# Fitting a minibinder to an AcrR family regulator

How can one small protein complement a surface that mixes aromatic rings, acidic side chains and exposed loop backbone? This site on an AcrR family transcriptional regulator from Actinomycetes poses that problem for a 63-residue minibinder. All structures and binding effects described here are computed, not measured.

Target sequence: MARKAPRHAEAERNDQALLIAAKQVLKAEGARASVAAIAARAGVGMATVYRRYRTKEEFFQRLCVLALEQWIKAAEEGLRMDDPWGGLVHYVSAALDFGGGSLGSLAGTVPVSEEMAEAFTRSEGLWHSLVARAHEAGVLRADVTSVDIDLLIEQLGQASLVEHLARQGRTEHLDEARGARQRMIMIALDGLRPGHPSLPAPPPPTDLLSRRWSM

Starting binder, the first lead: MTRPQRALKKNADPNKPIIKKALKKLRKILGDDDDDEVTDDEVRAAVVRFVWKLVRGNPSALE

Predicted complex (target, then binder):
């Protein structure tokens, strides 16, 4: 396989740094976060940012694409694994490790671009493929839906103990907390395998997540 | 208004063909060759799903 050109590797490192910085700055400052604050935190020069993004809106739209690309990459990696269960676990584990912070404050700030829509479509298609492959292989229990797994990701994504200790600089206990979190995640994921007692309720409706925000 | 509700209002305009085009492509990817019009409810669900991914599935981060 051909290696990436050095210019592409540098651009990918800059994009990753900008995304991490943006999540942190947006958590602290909301939708009023400045491009300059994000660039400074990322260690990326403003000339580099301006060369690629002419407006704050274009920059924020690109950050949304980069966030969706984390989901796409995890799904593509999972699908390339020969083990359908291993692929599903890889995806869920990766989603839980996308880092702290949130681009949620951008949700009401920027319109959907063509690039955002294309990334969303691809991420959803790959996610459905992962679940379908696991069902067809008989490694995901038949009574679990993608909505169940979405909810599990949501609940497991709350890493309050690890974040709490990290904020306090308590590195001795941080490794123990990370280990306990990994055990909890694996216990929860095992519940998705066949061979467990029937689940107590009907599958969630496909629109359950959107009902939280219906007017 | 929560951030997902604001995004829904901003992006749920019935004249937002970008979202509808993306949803038709998704149907084809999933093997659903349905030519029916993408409904406004489908657009709303897609925007919510999109926002969910931006917050990594933690809606309390929006409050």
């Amino acid at each position: 396989m051909a290696r990436k050109a050095p210019r592409h590797a540098e651009a990918e490192r800059n994009d990753q740094a900008l995304l991490i910085a943006a999540k942190q700055v947006l958590k602290a400052e909301g939708a009023r976060a400045s491009v300059a604050a994000i660039a400074a935190r990322a260690g990326v020069g403003m000339a580099t940012v301006y060369r690629r993004y002419r407006t704050k809106e274009e920059f924020f739209q690109r950050l949304c694409v980069l966030a969706l690309e984390q989901w796409i990459k995890a799904a593509e990696e999972g699908l390339r694994m020969d083990d359908p269960w291993g692929g599903l676990v890889h995806y869920v584990s990766a989603a839980l490790d996308f880092g702290g912070g949130s681009l949620g404050s951008l949700a009401g700030t920027v319109p959907v671009s063509e690039e955002m829509a294309e990334a969303f479509t691809r991420s959803e298609g790959l996610w459905h493929s992962l679940v379908a492959r696991a069902h067809e292989a008989g490694v995901l229990r038949a009574d679990v839906t993608s909505v169940d797994i979405d909810l599990l990701i949501e609940q497991l994504g709350q890493a309050s103990l690890v974040e709490h200790l990290a904020r306090q600089g308590r590195t001795e206990h941080l490794d123990e907390a990370r280990g306990a979190r990994q055990r909890m995640i694996m216990i929860a994921l095992d519940g998705l395998r066949p061979g467990h007692p029937s689940l107590p309720a009907p599958p969630p409706p496909t629109d359950l997540l959107s009902r939280r925000w219906s007017m | 208004m929560t951030r997902p509700q604001r995004a829904l209002k901003k992006n749920a305009d019935p004249n937002k063909p970008i979202i509808k085009k993306a949803l038709k492509k998704l149907r084809k990817i999933l093997g659903d060759d349905d030519d029916d019009e993408v409904t406004d409810d489908e657009v709303r669900a897609a925007v919510v799903r999109f926002v969910w991914k931006l917050v990594r599935g933690n809606p309390s981060a929006l409050e």

## 1. K10A

Problem: What does K10A do in binder helix 1?

Solution: Predicted affinity holds steady, and the current lead stays. Lysine only grazes target G108, while alanine rests against it, so the long, charged side chain seems dispensable.

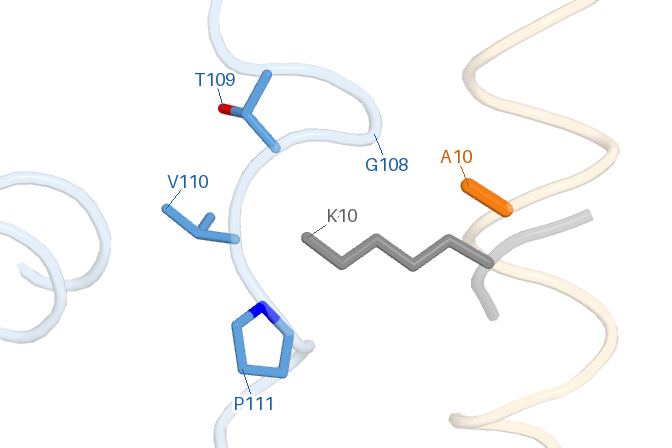
K10A near target G108 and P111, with the old side chain gray, the new one orange and target residues blue. Throughout, dashed lines are the polar contacts of just the one model drawn; the text follows the consensus of the predictions, so the two can differ.

## 2. R49G

Problem: How does R49G, in helix 3, fare?

Solution: Predicted affinity falls. Arginine lies against target F120 and E124 and forms salt bridges with E124 and D150. Glycine keeps only a faint touch on F120, and binder W52 loses target L209. The missing bridges and packing probably both contribute.

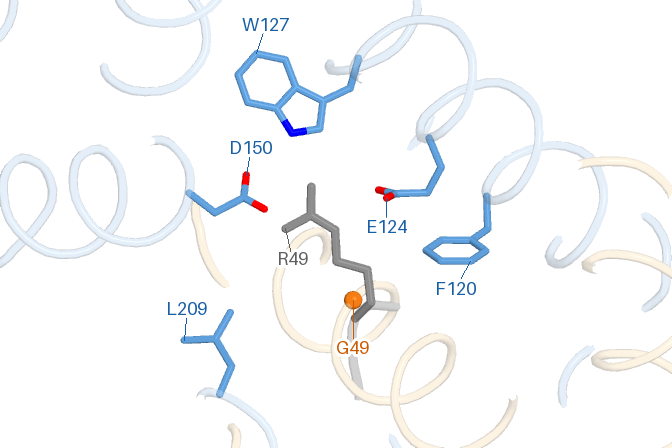
R49G beside target F120, E124 and D150.

## 3. L26R

Problem: What follows from L26R in helix 2?

Solution: This design falls in predicted affinity. Leucine contacts target T121 and E124, but arginine keeps only T121 and makes no salt bridge. A nearby acid does not guarantee a charge pair.

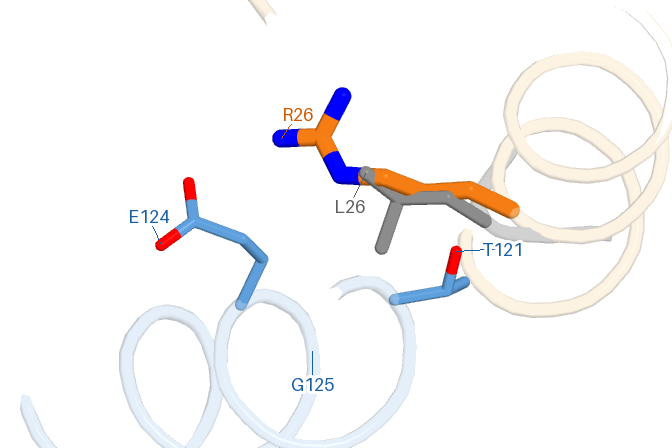
L26R near target T121 and E124.

## 4. P4V and W52R

Problem: What if P4V in helix 1 accompanies W52R in helix 3?

Solution: Predicted affinity is about the same, so neither is kept. Valine, like proline, rests on target W213. Binder W52 packs against target W71, D150, I153 and L209 and hydrogen-bonds to E154. Arginine retains L209 and forms a salt bridge with E154, which may offset the lost packing.

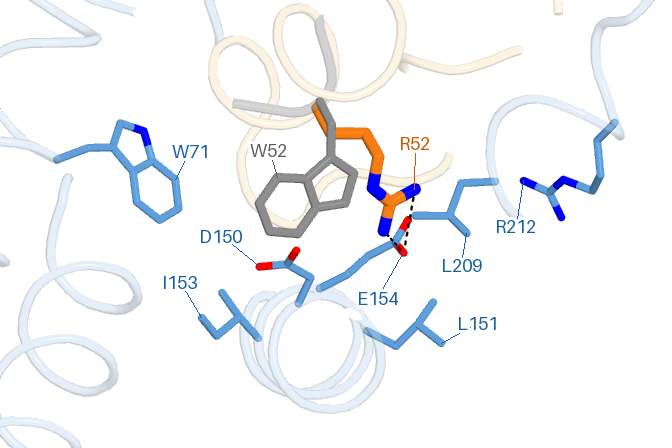
W52R among target W71, D150, E154 and L209.

## 5. R49Y

Problem: How does helix 3 respond to R49Y?

Solution: Predicted affinity falls sharply, and the binder cannot be placed reliably. Tyrosine cannot reproduce the salt bridges to target E124 and D150. Glycine also lacks them yet costs less, so the ring may fit poorly too.

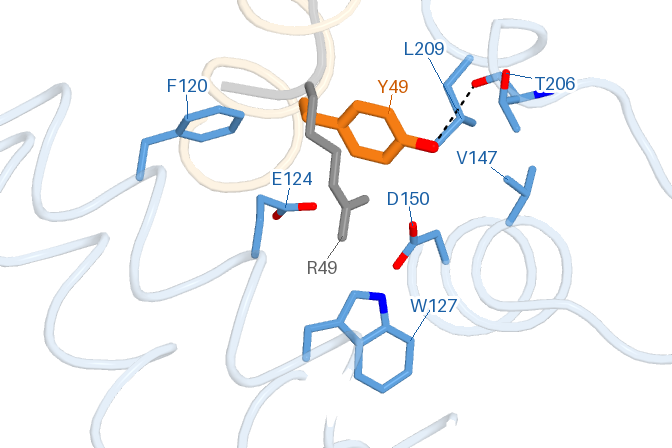
R49Y near target F120, E124, W127 and D150.

## 6. R49V

Problem: What about the smaller R49V?

Solution: Again predicted affinity falls steeply, leaving no dependable model of the contacts. Valine gives up the pairing with target E124 and D150, and its branching near the backbone may suit this helical position badly.

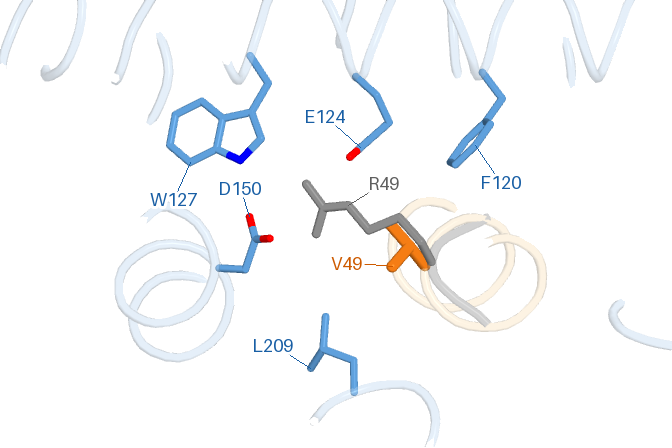
R49V beside target F120, E124 and D150.

## 7. R44F

Problem: What does R44F do earlier in helix 3?

Solution: Predicted affinity rises, and this design becomes the current lead. Arginine has no lasting target contact, whereas phenylalanine lies against target S210, W213 and S214. Covering this patch with a ring plausibly explains the gain. Binder M1 and Q5 also add contacts with the target's tail, although A22 and L26 lose some packing.

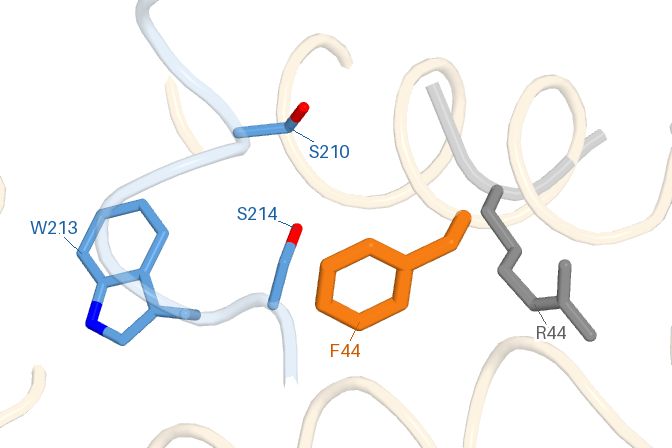
R44F alongside target S210, W213 and S214.

## 8. L30I

Problem: Does L30I in helix 2 make a difference?

Solution: Predicted affinity hardly moves, and leucine stays. Both isomers contact target H128, which appears to accept either shape.

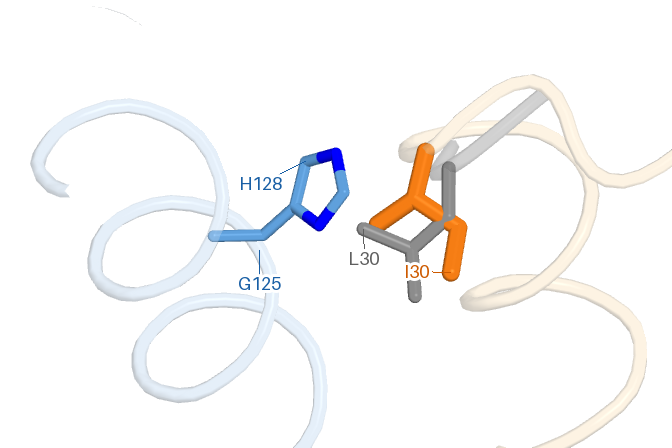
L30I near target G125 and H128.

## 9. K21R

Problem: What comes of K21R in helix 2?

Solution: The design is level with the current lead in predicted affinity and is set aside. Arginine turns a marginal contact with target E114 into a salt bridge, but binder I18 loses its packing against target S113 and E114. These changes may cancel.

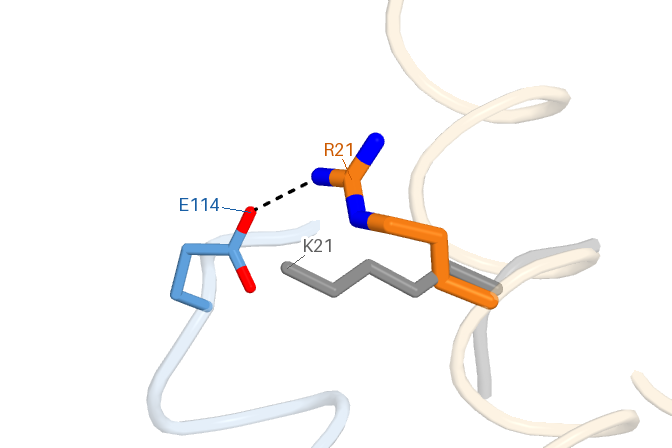
K21R beside target E114.

## 10. A22L

Problem: How does A22L fare in the same helix?

Solution: There is a large fall in predicted affinity, and the bound arrangement becomes uncertain. Alanine's backbone hydrogen-bonds to target T121, suggesting an approach too close to leave room for leucine.

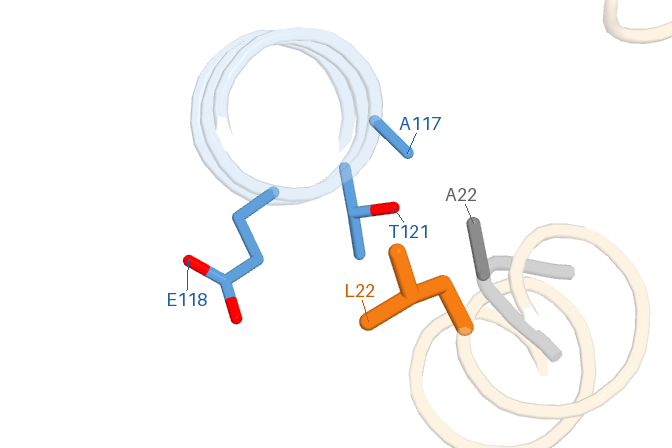
A22L near target A117, E118 and T121.

## 11. K53E

Problem: What happens when K53E reverses a charge in helix 3?

Solution: Predicted affinity falls a long way, with no trustworthy placement of the binder. Lysine packs against target L68 and W71, hydrogen-bonds to S123 and pairs with E124. Glutamate is shorter and would probably repel that acid.

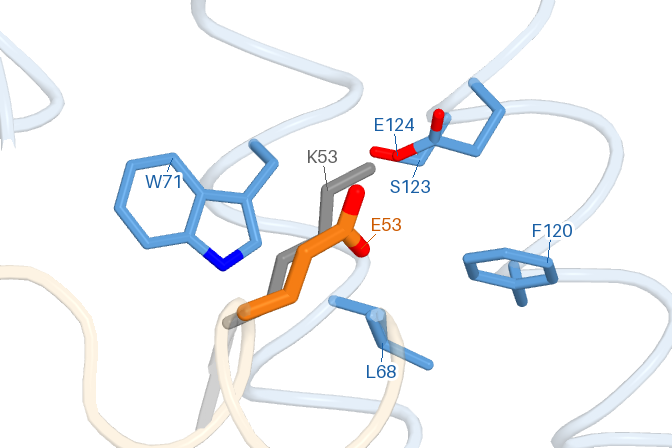
K53E among target L68, W71, S123 and E124.

## 12. A7I

Problem: What is the effect of A7I in helix 1?

Solution: Predicted affinity rises, so A7I joins R44F in the current lead. Alanine scarcely reaches target A107 and G108, while isoleucine settles against A107. The larger nonpolar side chain probably closes a gap beside this loop.

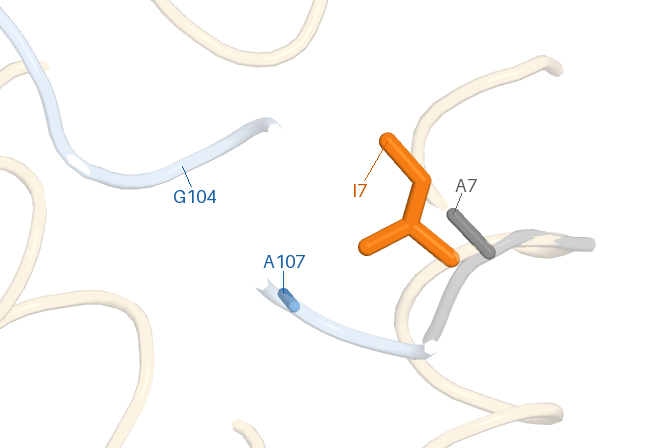
A7I near target G104 and A107.

## 13. N11I and V55T

Problem: How do N11I in helix 1 and V55T in helix 3 fare together?

Solution: Predicted affinity rises greatly, and both enter the current lead. Isoleucine extends asparagine's packing against target A107 to G108. Threonine, like valine, only brushes the target around G104, but neighbouring binder L54 gains a backbone hydrogen bond with target L103. A closer fit to the loop may be responsible, though neither edit can be credited alone.

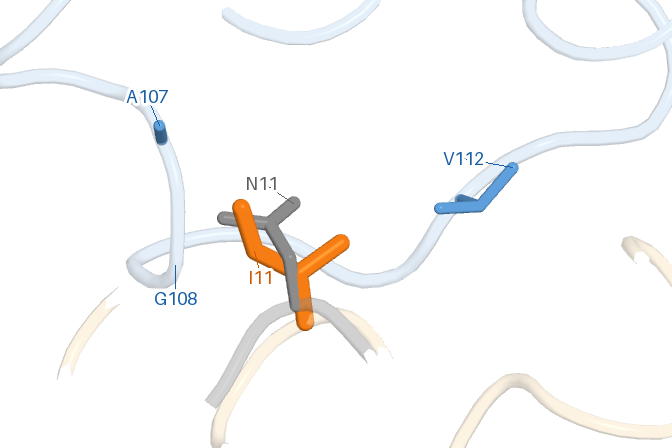
N11I beside target A107, G108 and V112.

## 14. K25Y

Problem: What does K25Y do in helix 2?

Solution: Predicted affinity is essentially unchanged, and lysine remains. Lysine skims target E118 and T121, and tyrosine merely skims T121, apparently finding little to cover.

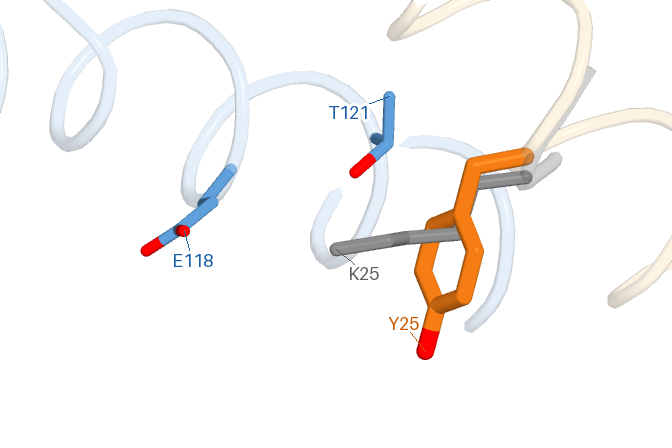
K25Y near target E118 and T121.

## 15. R56G

Problem: What follows from R56G in the loop after helix 3?

Solution: Little changes in predicted affinity, and the current lead stands. Arginine packs against target A95 and F98 and hydrogen-bonds to the backbone of L96 and G157, while glycine makes only glancing contacts. The contacts do not explain why this loss is tolerated.

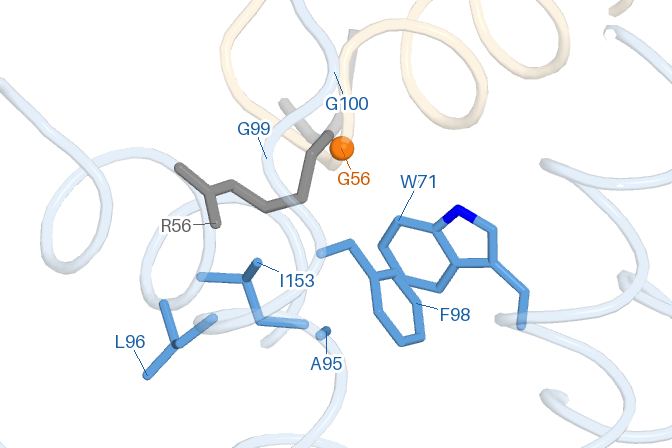
R56G near target A95, L96 and F98.

## 16. R49E

Problem: How does R49E in helix 3 compare with the current lead?

Solution: Predicted affinity falls. Glutamate still lies against target F120 but puts a negative charge near E124 and D150, where arginine forms salt bridges. The fall is milder than for tyrosine or valine in the earlier lead, perhaps because a flexible chain fits better or the intervening edits cushion it.

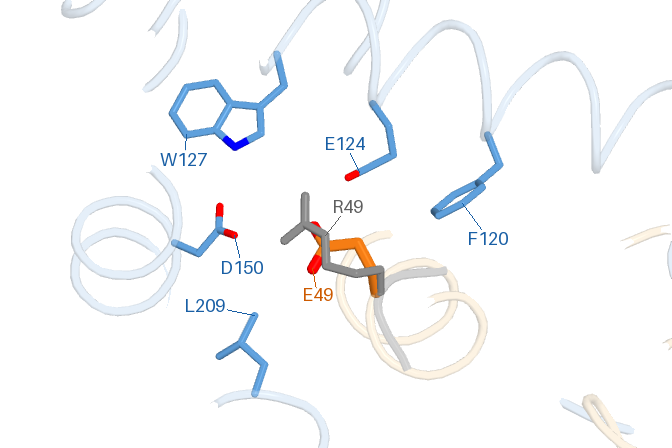
R49E beside target F120, E124 and D150.

## 17. N15T

Problem: What does N15T do in the loop between helices 1 and 2?

Solution: The result is a fall in predicted affinity. Both residues touch target V112, but only asparagine hydrogen-bonds to its backbone. That bond may help position helix 2, since binder I18 also loses target S113 and E114.

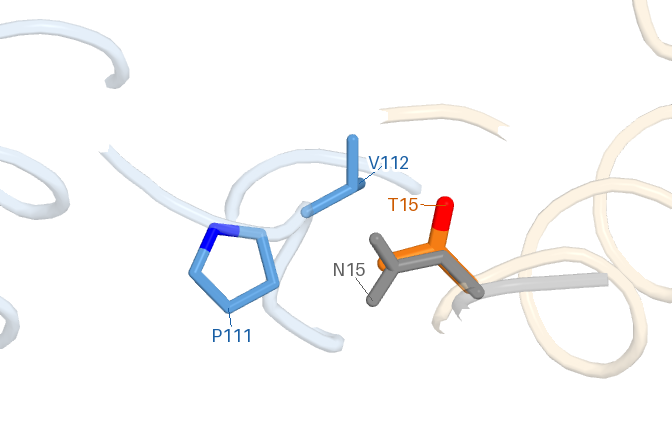
N15T near target P111 and V112.

## 18. I11N and F50L

Problem: What happens with I11N in helix 1 plus F50L in helix 3?

Solution: Predicted affinity falls heavily. Asparagine hydrogen-bonds to the backbone of target G108, but binder positions 7 and 11 both lose target A107. At position 50, leucine keeps target L68 and F120 while trading M116 for V112. Poorer nonpolar packing at either site could be the cause, and this design cannot separate them.

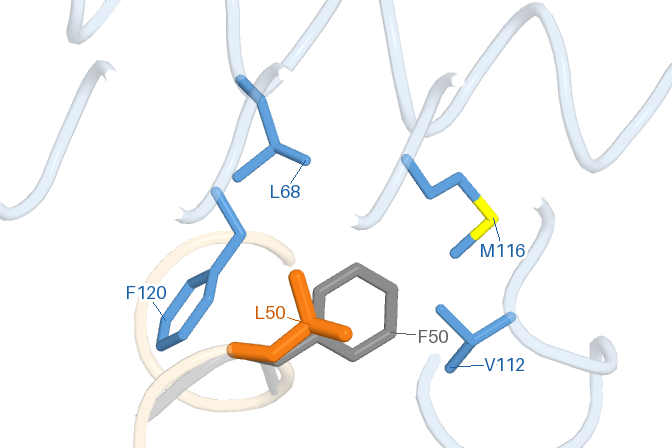
F50L among target L68, V112, M116 and F120.

## The resulting binder

Design 13 is the best overall. It carries A7I, N11I, R44F and V55T, with a confidently modelled interface and predicted affinity far above the start.

Final sequence: MTRPQRILKKIADPNKPIIKKALKKLRKILGDDDDDEVTDDEVFAAVVRFVWKLTRGNPSALE

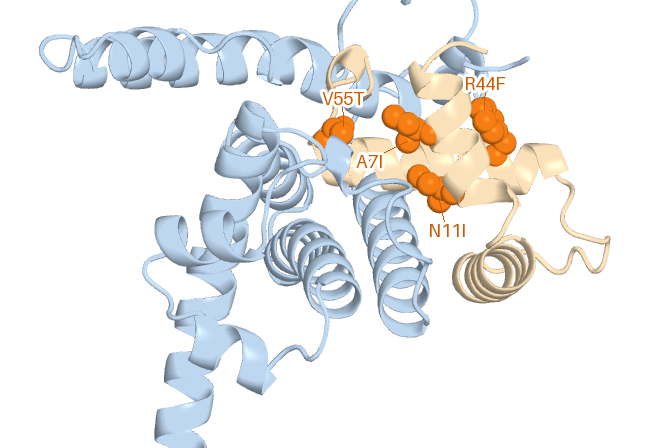
The whole final complex, with the target pale blue, the binder pale orange and side chains that differ from the start as orange spheres.

## What does this target want from a binder?

The predictions favor an interface centred on helix 3, with long, positive side chains at binder positions 49 and 53: R49 meets target E124 and D150, and K53 meets E124. Around them, binder F50, W52 and L54 supply nonpolar packing, although arginine at 52 is tolerated alongside P4V. An aromatic ring at binder position 44 is favored beside target W213.

Along the target's A107 to V112 loop, the models prefer isoleucine at binder position 7, isoleucine at 11 together with threonine at 55, and a hydrogen-bonding asparagine at 15. In helix 2 they favor a small residue at 22 and leucine over arginine at 26.

The predictions argue against acids at binder positions 49 and 53, against glycine, valine or tyrosine at 49, and against bulk at 22. The edits tried at 10, 21, 25, 30 and 56 make little predicted difference, even where they add a contact.